The target is a putative RNA-binding protein associated with RNAse of the E/G family, from Gemmatimonadota.

Target sequence: MAEPSYAAGETIEIHYLRPPDRVTVFRQRVVDDNETVVVTYLPSAELRKPVMAGGRVVLEPGAPVVWFSYRGETWHDVGRFHLADGTFTGIYANVLTPVRMRGARWDTTDLFLDVWMGADGRVELLDRDEFDAAVAKGVVSAADAERAFTEAERLIQGARQGAWPPAHVAEWTLERVREVAGAAG

Starting nanobody (VHH), numbered sequentially along the chain: EVQLLESGGGLVQPGGSLRLSCAASGFSVSDYPMSWVRQAPGKGPEWVSGIMTKGLVTYYARSVEGRFTISRDNSKNTLYLQMNSLRAEDTAVYYCAKYRKGDGGHPSLNFEHRGQGTLVTVSS

This is the structural model for those sequences.
């Protein structure tokens, strides 16, 4: 059995390149590593404004997020979203290039598309207009654009068939994450 | 009265390092998004790096990522920019900038206040 690469409590920084020229660095704490997925915790989302999906607020400034980053050739991550009081609202997947985990530094490129699955079961593709604009400007290669769209379609189809998200996403509740991270609730 | 006082600029050779400081008064740096902006001679202003109020999210222009690190020290009410592996194209006047709550976290030159700046010259 292979040993975990990251220990609970470790800090990592995820460097998200948003083409063409911005890098956003998210500092997060590792909660668990099972060789396929690394679970991380963002205790307080730093947002300019709430995230909206389906006409509802789904992530508030200051709200906690549980993130799931996958090894291998997985072209998305997954976040469990909450309101500021910790109420779960749904599952948010960013479509991105596979995350490259090199010690405490993780690297990926944001490909603009996002998939939302609300706690009410509704599924939608987000930010298609930004994706189309990025493709038209040539800041996303044709190959990456095709792969990103295919990934988004697979996630949506999986969500509608009850095949996505994977069981570990439901199992790592905010309460469980806070117990592991030592954040008393 | 909001004031921002940049320091730490100077002359340095390519490959060198400098640490810029921005001493703030009239507000707490921990309550607002902050950034560093630079202006090279004969060029328009360029956003360099930003930090959100809790410091869990930072932003970098691609040209400086991996070389520059933004940080703050709340006990000193001071913002920092650690600049490593400096290059000639980093030559500029560097300003720290304060944004309104709810702004920032994205490249923006729409700041609320900035300081007078500190000059960084990278030359052989």
């Amino acid at each position: 059995m292979a040993e975990p690469s990251y220990a609970a409590g470790e800090t990592i920084e995820i460097h998200y390149l948003r083409p063409p020229d911005r890098v956003t660095v998210f500092r997060q704490r590792v909660v668990d590593d099972n060789e396929t997925v690394v679970v991380t915790y963002l205790p307080s989302a730093e947002l300019r404004k709430p995230v909206m999906a389906g006409g509802r607020v789904v992530l508030e400034p200051g709200a906690p997020v549980v993130w799931f980053s996958y090894r291998g050739e997985t072209w998305h991550d997954v976040g469990r979203f909450h309101l500021a009081d910790g109420t779960f609202t749904g599952i948010y997947a960013n479509v991105l290039t596979p995350v490259r985990m090199r010690g405490a530094r993780w690297d990926t490129t944001d490909l603009f598309l996002d998939v939302w699955m609300g706690a009410d079961g509704r599924v939608e593709l987000l930010d298609r207009d930004e994706f189309d604009a990025a493709v038209a400007k040539g800041v996303v290669s044709a190959a990456d654009a095709e792969r990103a769209f295919t990934e988004a379609e697979r996630l949506i189809q999986g969500a509608r068939q009850g095949a996505w998200p994977p069981a570990h996403v439901a199992e790592w509740t905010l309460e469980r994450v806070r117990e592991v991270a030592g954040a008393a609730g | 009265e909001v004031q921002l006082l940049e320091s730490g600029g100077g002359l340095v050779q390519p490959g060198g390092s400098l640490r810029l400081s921005c001493a703030a008064s009239g507000f707490s740096v921990s309550d607002y998004p902050m950034s560093w902006v630079r202006q090279a001679p004969g060029k328009g202003p360029e956003w360099v790096s930003g930090i959100m109020t809790k410091g869990l999210v930072t932003y970098y222009a691609r040209s400086v990522e991996g070389r520059f690190t933004i940080s703050r020290d709340n006990s000193k009410n001071t913002l920092y920019l650690q600049m490593n592996s400096l290059r000639a194209e980093d030559t500029a006047v560097y300003y720290c900038a304060k944004y309104r709550k709810g702004d920032g976290g994205h490249p923006s030159l729409n700041f609320e206040h900035r300081g007078q700046g500190t000059l960084v010259t990278v030359s052989s």

Binding was never measured, and all structures and outcomes here are computed predictions.

## Round 1: position 106

Changing histidine 106 to aspartate in the binder's CDR3 is predicted to strengthen binding, and the edit is carried forward. The histidine hydrogen-bonds to target Arg22 and rests against target Arg48, whereas the aspartate forms salt bridges with both. Matching these arginines with a negative charge probably outweighs the accompanying loss of CDR2 contacts with target Leu42, Ser44 and Glu46.

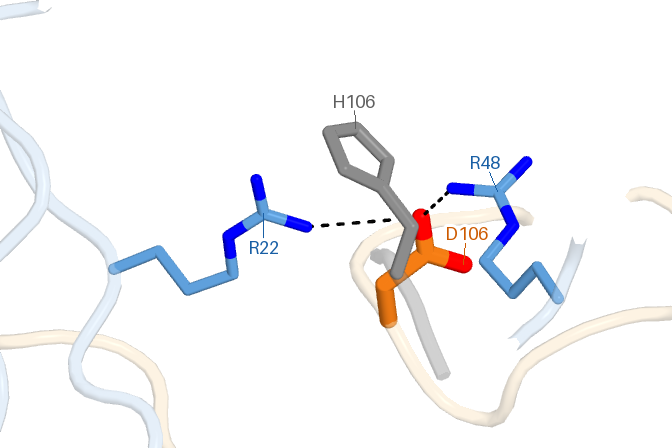
Histidine 106 to aspartate, with the old side chain in gray, the new one in orange and target Arg22 and Arg48 in blue. Each close-up shows one of several predicted models, with close polar atoms joined by dashes; the text goes by what most predictions agree on, which may be fewer bonds.

## Round 2: position 52

The CDR2 edit methionine 52 to arginine gives a large predicted loss. Methionine lies against target Glu46; arginine keeps that contact and adds a hydrogen bond to the glutamate's backbone. The contacts do not explain the loss, though a bulky charged group may be hard to accommodate here.

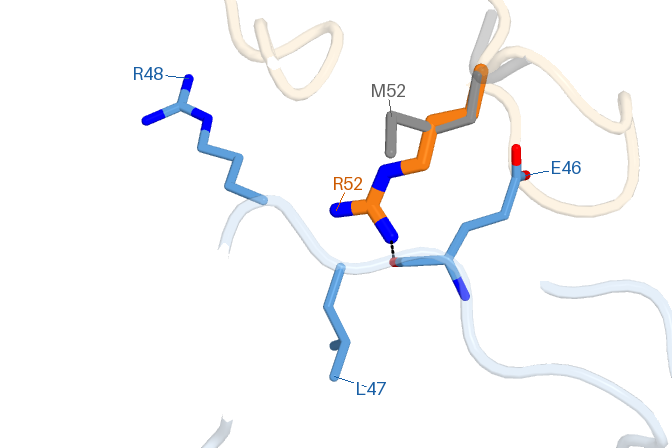
Methionine 52 to arginine, with target Glu46, Leu47 and Arg48.

## Round 3: position 112

Editing glutamate 112 to aspartate in CDR3 leaves predicted binding about the same, and the edit is not kept. Neither residue makes a consistent contact with the target. Elsewhere, binder Glu65 comes near the similarly charged target Asp107, at no evident cost.

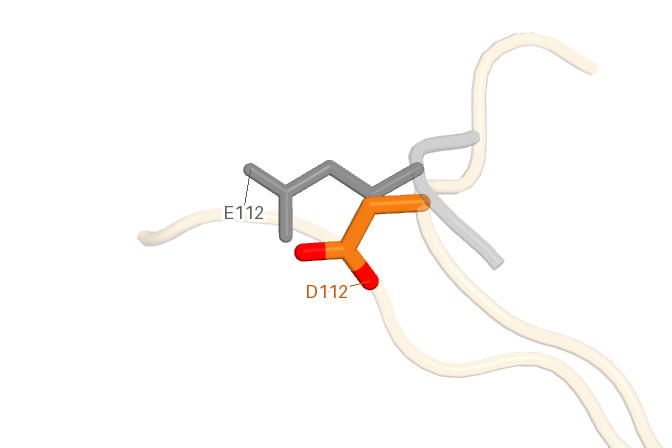
Glutamate 112 to aspartate, with no target residue near enough to draw.

## Round 4: position 52

With methionine 52 changed to asparagine, the design ranks far lower than the best design so far. Asparagine hydrogen-bonds to target Glu46, as does neighboring binder Thr53. However, binder Lys54 loses contacts with target Ser44 and Glu46, and the backbone of binder Leu56 loses its bond to Glu46. The shorter, polar side chain may upset the way CDR2 surrounds this glutamate.

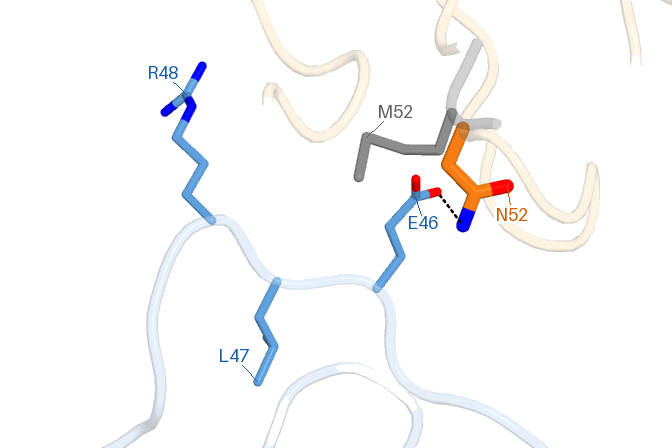
Methionine 52 to asparagine, with target Glu46, Leu47 and Arg48.

## Round 5: position 57

Changing valine 57 to lysine in CDR2 makes the nanobody much less likely to bind, by the model. Valine sits against target Phe26 while its backbone hydrogen-bonds to target Glu46. The variant cannot be placed reliably on the target, so its contacts are unknown. A long, charged side chain plausibly fits poorly beside the aromatic ring.

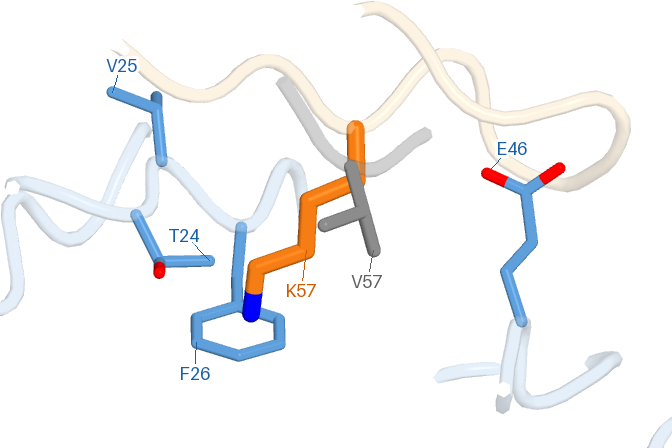
Valine 57 to lysine, overlaid on the earlier design's pose, with target Thr24, Val25, Phe26 and Glu46.

## Round 6: positions 56 and 58

Two CDR2 edits, leucine 56 to lysine and threonine 58 to phenylalanine, are together predicted to weaken binding sharply. The original residues pair backbone to backbone with target Arg27 and Val25, respectively, and Leu56 also touches target Glu46. No dependable complex emerges for the variant. Added charge or bulk may disrupt the strand pairing, but neither edit can be blamed alone.

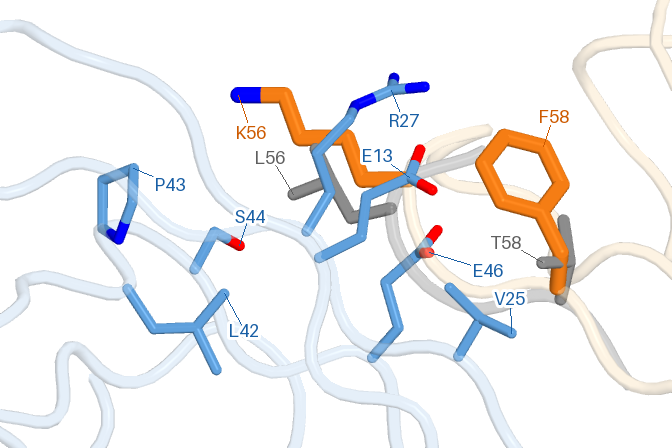
Leucine 56 to lysine and threonine 58 to phenylalanine, overlaid on the earlier design's pose, with target residues including Val25, Arg27 and Glu46.

## Round 7: position 107

The CDR3 edit proline 107 to glutamine brings no clear predicted gain or loss, so proline stays. Both side chains lean on target Arg22, and glutamine adds a hydrogen bond to target Asp21. That bond may do little more than replace bonds to water.

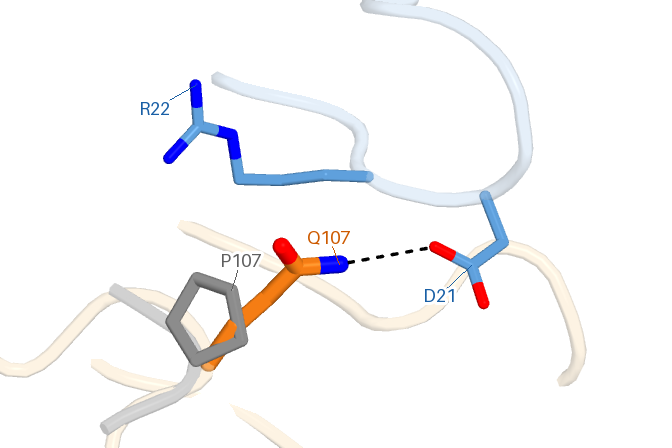
Proline 107 to glutamine, with target Asp21 and Arg22.

## Round 8: position 57

Editing valine 57 to threonine yields a predicted gain, and this variant becomes the best design so far. Threonine preserves both the contact with target Phe26 and the backbone hydrogen bond to target Glu46. Nearby, binder Thr53, Lys54 and Leu56 regain contacts with target Glu46, Ser44 and Leu42, respectively. Unlike lysine, threonine has valine's compact, branched shape, and its hydroxyl may better suit the partly polar surroundings.

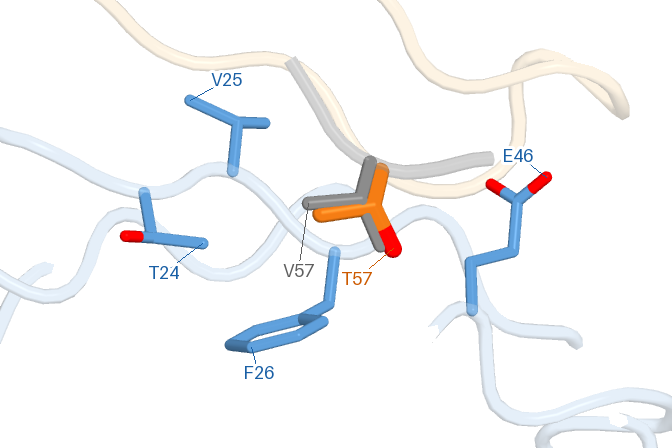
Valine 57 to threonine, with target Thr24, Val25, Phe26 and Glu46.

## Round 9: positions 102 and 106

A variant combining glycine 102 to asparagine and aspartate 106 to proline, both in CDR3, ranks far lower. In this comparison Gly102 only grazes target Arg48 and Asp106 only grazes target Arg22, while the variant's placement is too uncertain to assign contacts. Losing the negative charge or restricting the loop's backbone could be responsible, and the effects of the two edits cannot be separated.

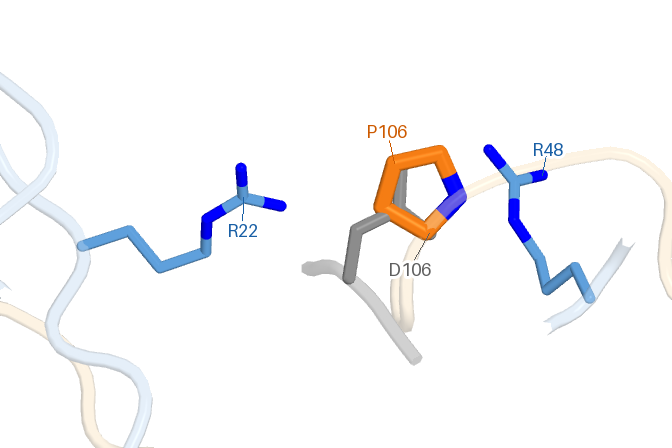
Aspartate 106 to proline, overlaid on the earlier design's pose, with target Arg22 and Arg48.

## Round 10: positions 53 and 54

Changing threonine 53 to proline and lysine 54 to leucine in CDR2 makes the design more likely to bind, by the model, and both edits are carried forward. Proline gives up the backbone hydrogen bond from position 53 to target Glu46. Leucine loses lysine's contacts with target Ser44 but still lies against Glu46 and bonds to it through the backbone, while binder Leu56 now reaches Ser44. A stiffer loop or better nonpolar packing may explain the gain, which belongs to the pair.

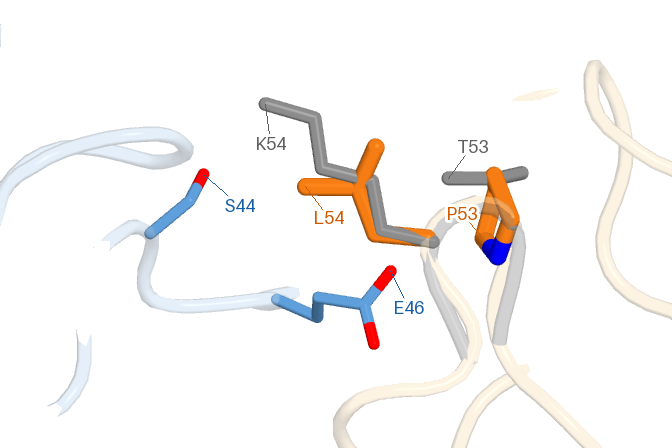
Threonine 53 to proline and lysine 54 to leucine, with target Ser44 and Glu46.

## Round 11: position 103

With aspartate 103 changed to glycine in CDR3, the design ranks about level with the best design so far and is set aside. Either residue only brushes target Arg48, so this charge seems to contribute little. Binder Leu56 loses its contact with target Ser44 without apparent penalty.

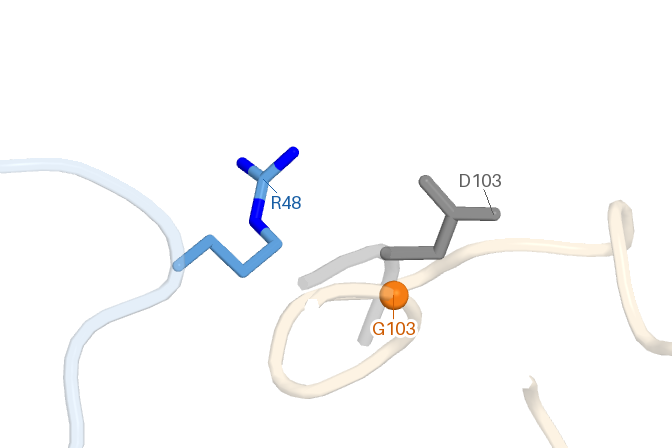
Aspartate 103 to glycine, with target Arg48.

## Round 12: position 28

The CDR1 edit serine 28 to threonine has essentially no predicted effect on binding and is not retained. Neither residue engages the target in a sustained way, so the extra methyl group presumably has nothing to act on.

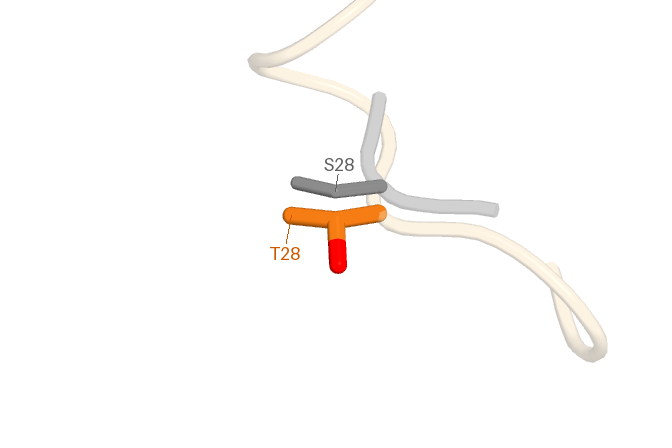
Serine 28 to threonine, with no target residue near enough to draw.

## Round 13: position 58

After the edit threonine 58 to methionine, the nanobody is about as likely to bind, by the model, and threonine stays. The backbone pairing with target Val25 persists, and the longer side chain adds contacts with target Val25 and Arg27. Binder Glu65 also approaches target Asp107, a possible repulsion. Position 58 appears to contribute mainly through its backbone.

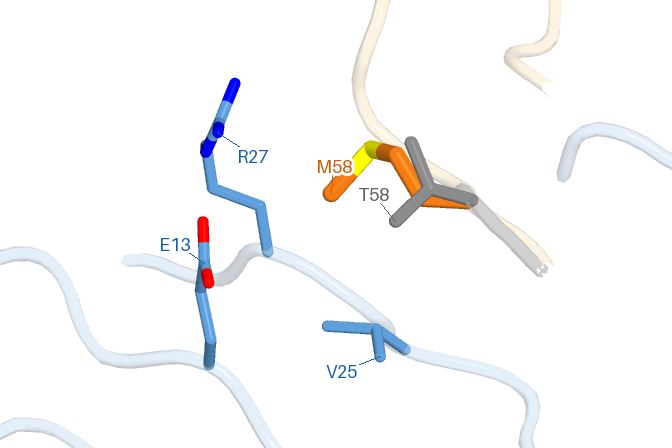
Threonine 58 to methionine, with target Glu13, Val25 and Arg27.

## Round 14: positions 52 and 53

Together, methionine 52 to lysine and proline 53 to lysine produce a large predicted loss. Lys52 stays against target Glu46 and hydrogen-bonds to its backbone, while Lys53, like proline, hardly reaches it. Binder Thr57 gains a hydrogen bond to Glu46, binder Leu56 leaves target Ser44, and binder Glu65 nears target Asp107. These shifts do not readily explain the size of the loss. It fits a preference for a nonpolar residue at position 52, although the second edit may contribute.

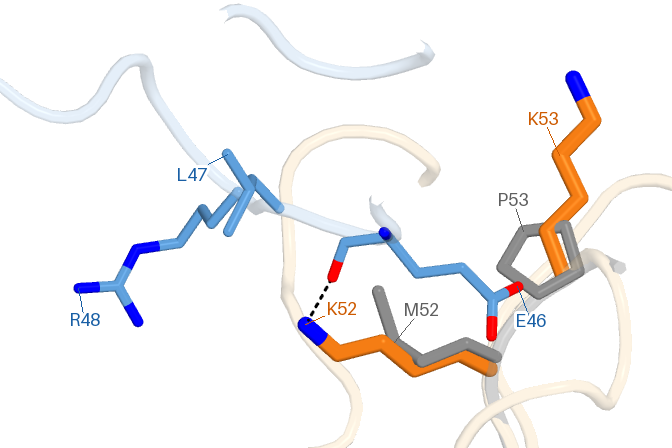
Methionine 52 to lysine and proline 53 to lysine, with target Glu46, Leu47 and Arg48.

## Round 15: position 56

Changing leucine 56 to isoleucine is predicted to weaken binding. The backbone bonds to target Arg27 and Glu46 survive, but the side chain leaves target Leu42, Pro43 and Ser44 to rest on Arg27. New hydrogen bonds from the backbone of binder Gly55 to Arg27 and from binder Thr57 to Glu46 do not compensate. Isoleucine branches closer to the backbone, which probably keeps it from filling leucine's niche.

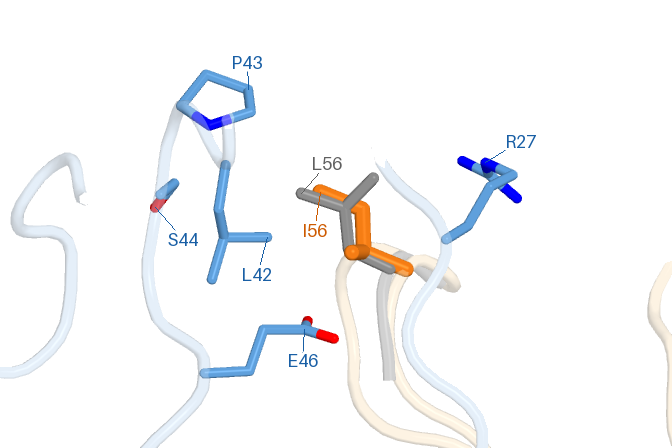
Leucine 56 to isoleucine, with target Arg27, Leu42, Pro43, Ser44 and Glu46.

## Round 16: position 106

Editing aspartate 106 to glutamate leaves the ranking essentially unchanged, and aspartate is kept. Here aspartate forms a salt bridge with target Arg22, while the longer glutamate bridges to both Arg22 and Arg48. Binder Leu56 loses touch with target Ser44, and binder Glu65 moves near target Asp107. The negative charge seems to matter more than the length of the side chain.

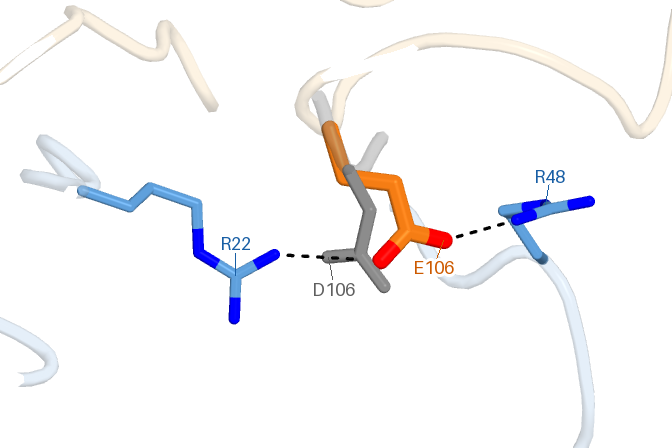
Aspartate 106 to glutamate, with target Arg22 and Arg48.

## Round 17: position 104

The CDR3 edit glycine 104 to aspartate is predicted to leave binding much as it is, and is not adopted. Glycine makes only glancing contact with target Arg48, and aspartate merely skims target Arg48 and Lys49. Binder Leu56 again loses its contact with target Ser44. Without a salt bridge, the added charge apparently offers little.

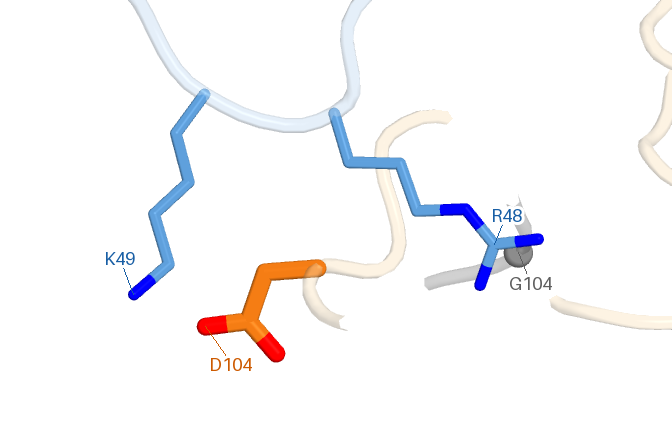
Glycine 104 to aspartate, with the earlier binder overlaid on the new pose beside target Arg48 and Lys49.

## Final design and predicted preferences

The best design overall comes from round 10 and ranks far higher than the start, with a confidently predicted interface. It carries threonine 53 to proline, lysine 54 to leucine, valine 57 to threonine and histidine 106 to aspartate.

Final sequence: EVQLLESGGGLVQPGGSLRLSCAASGFSVSDYPMSWVRQAPGKGPEWVSGIMPLGLTTYYARSVEGRFTISRDNSKNTLYLQMNSLRAEDTAVYYCAKYRKGDGGDPSLNFEHRGQGTLVTVSS

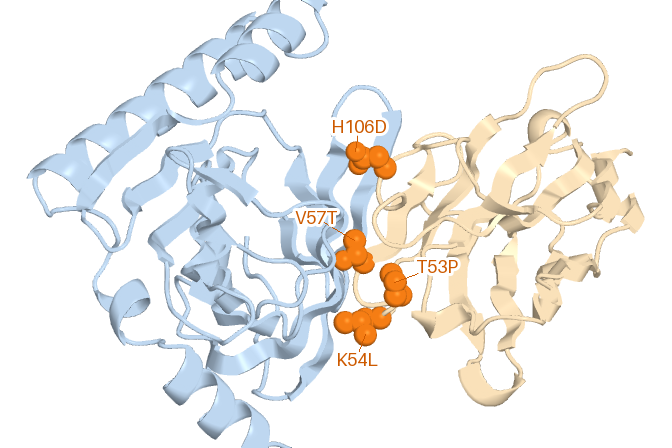
The whole final complex, with the target in pale blue, the binder in pale orange and side chains that differ from the start as orange spheres.

The predictions favor a binder that lays CDR2 and the adjoining framework along a target strand. Binder Leu56, Thr58, Tyr60 and Arg62 pair through their backbones with target Arg27, Val25, Val23 and Asp21, respectively. Binder Tyr59, Tyr60 and Arg62 also rest on target Thr24, Val25 and Leu17, and binder Glu65 forms a hydrogen bond with target His15 and a salt bridge with target Arg105. These framework positions are never varied, so their side-chain preferences are untested.

Around target Glu46, which is held by the backbone of binder positions 54, 56 and 57, the model favors methionine at 52 and the combination of proline at 53 with leucine at 54. It prefers leucine at 56, against target Leu42, Pro43 and Ser44, and a compact threonine at 57, beside target Phe26. In CDR3 it favors either acidic residue at 106, facing target Arg22 and Arg48. The single edits at binder positions 28, 58, 103, 104, 107 and 112 make little predicted difference.

The predictions argue against polar or positively charged replacements at 52, isoleucine at 56 and lysine at 57. They also disfavor lysine at 56 combined with phenylalanine at 58, and asparagine at 102 combined with proline at 106. An extra hydrogen bond is no assurance of a predicted gain on this surface, where the fit of CDR2 and the charge at 106 appear to count for more.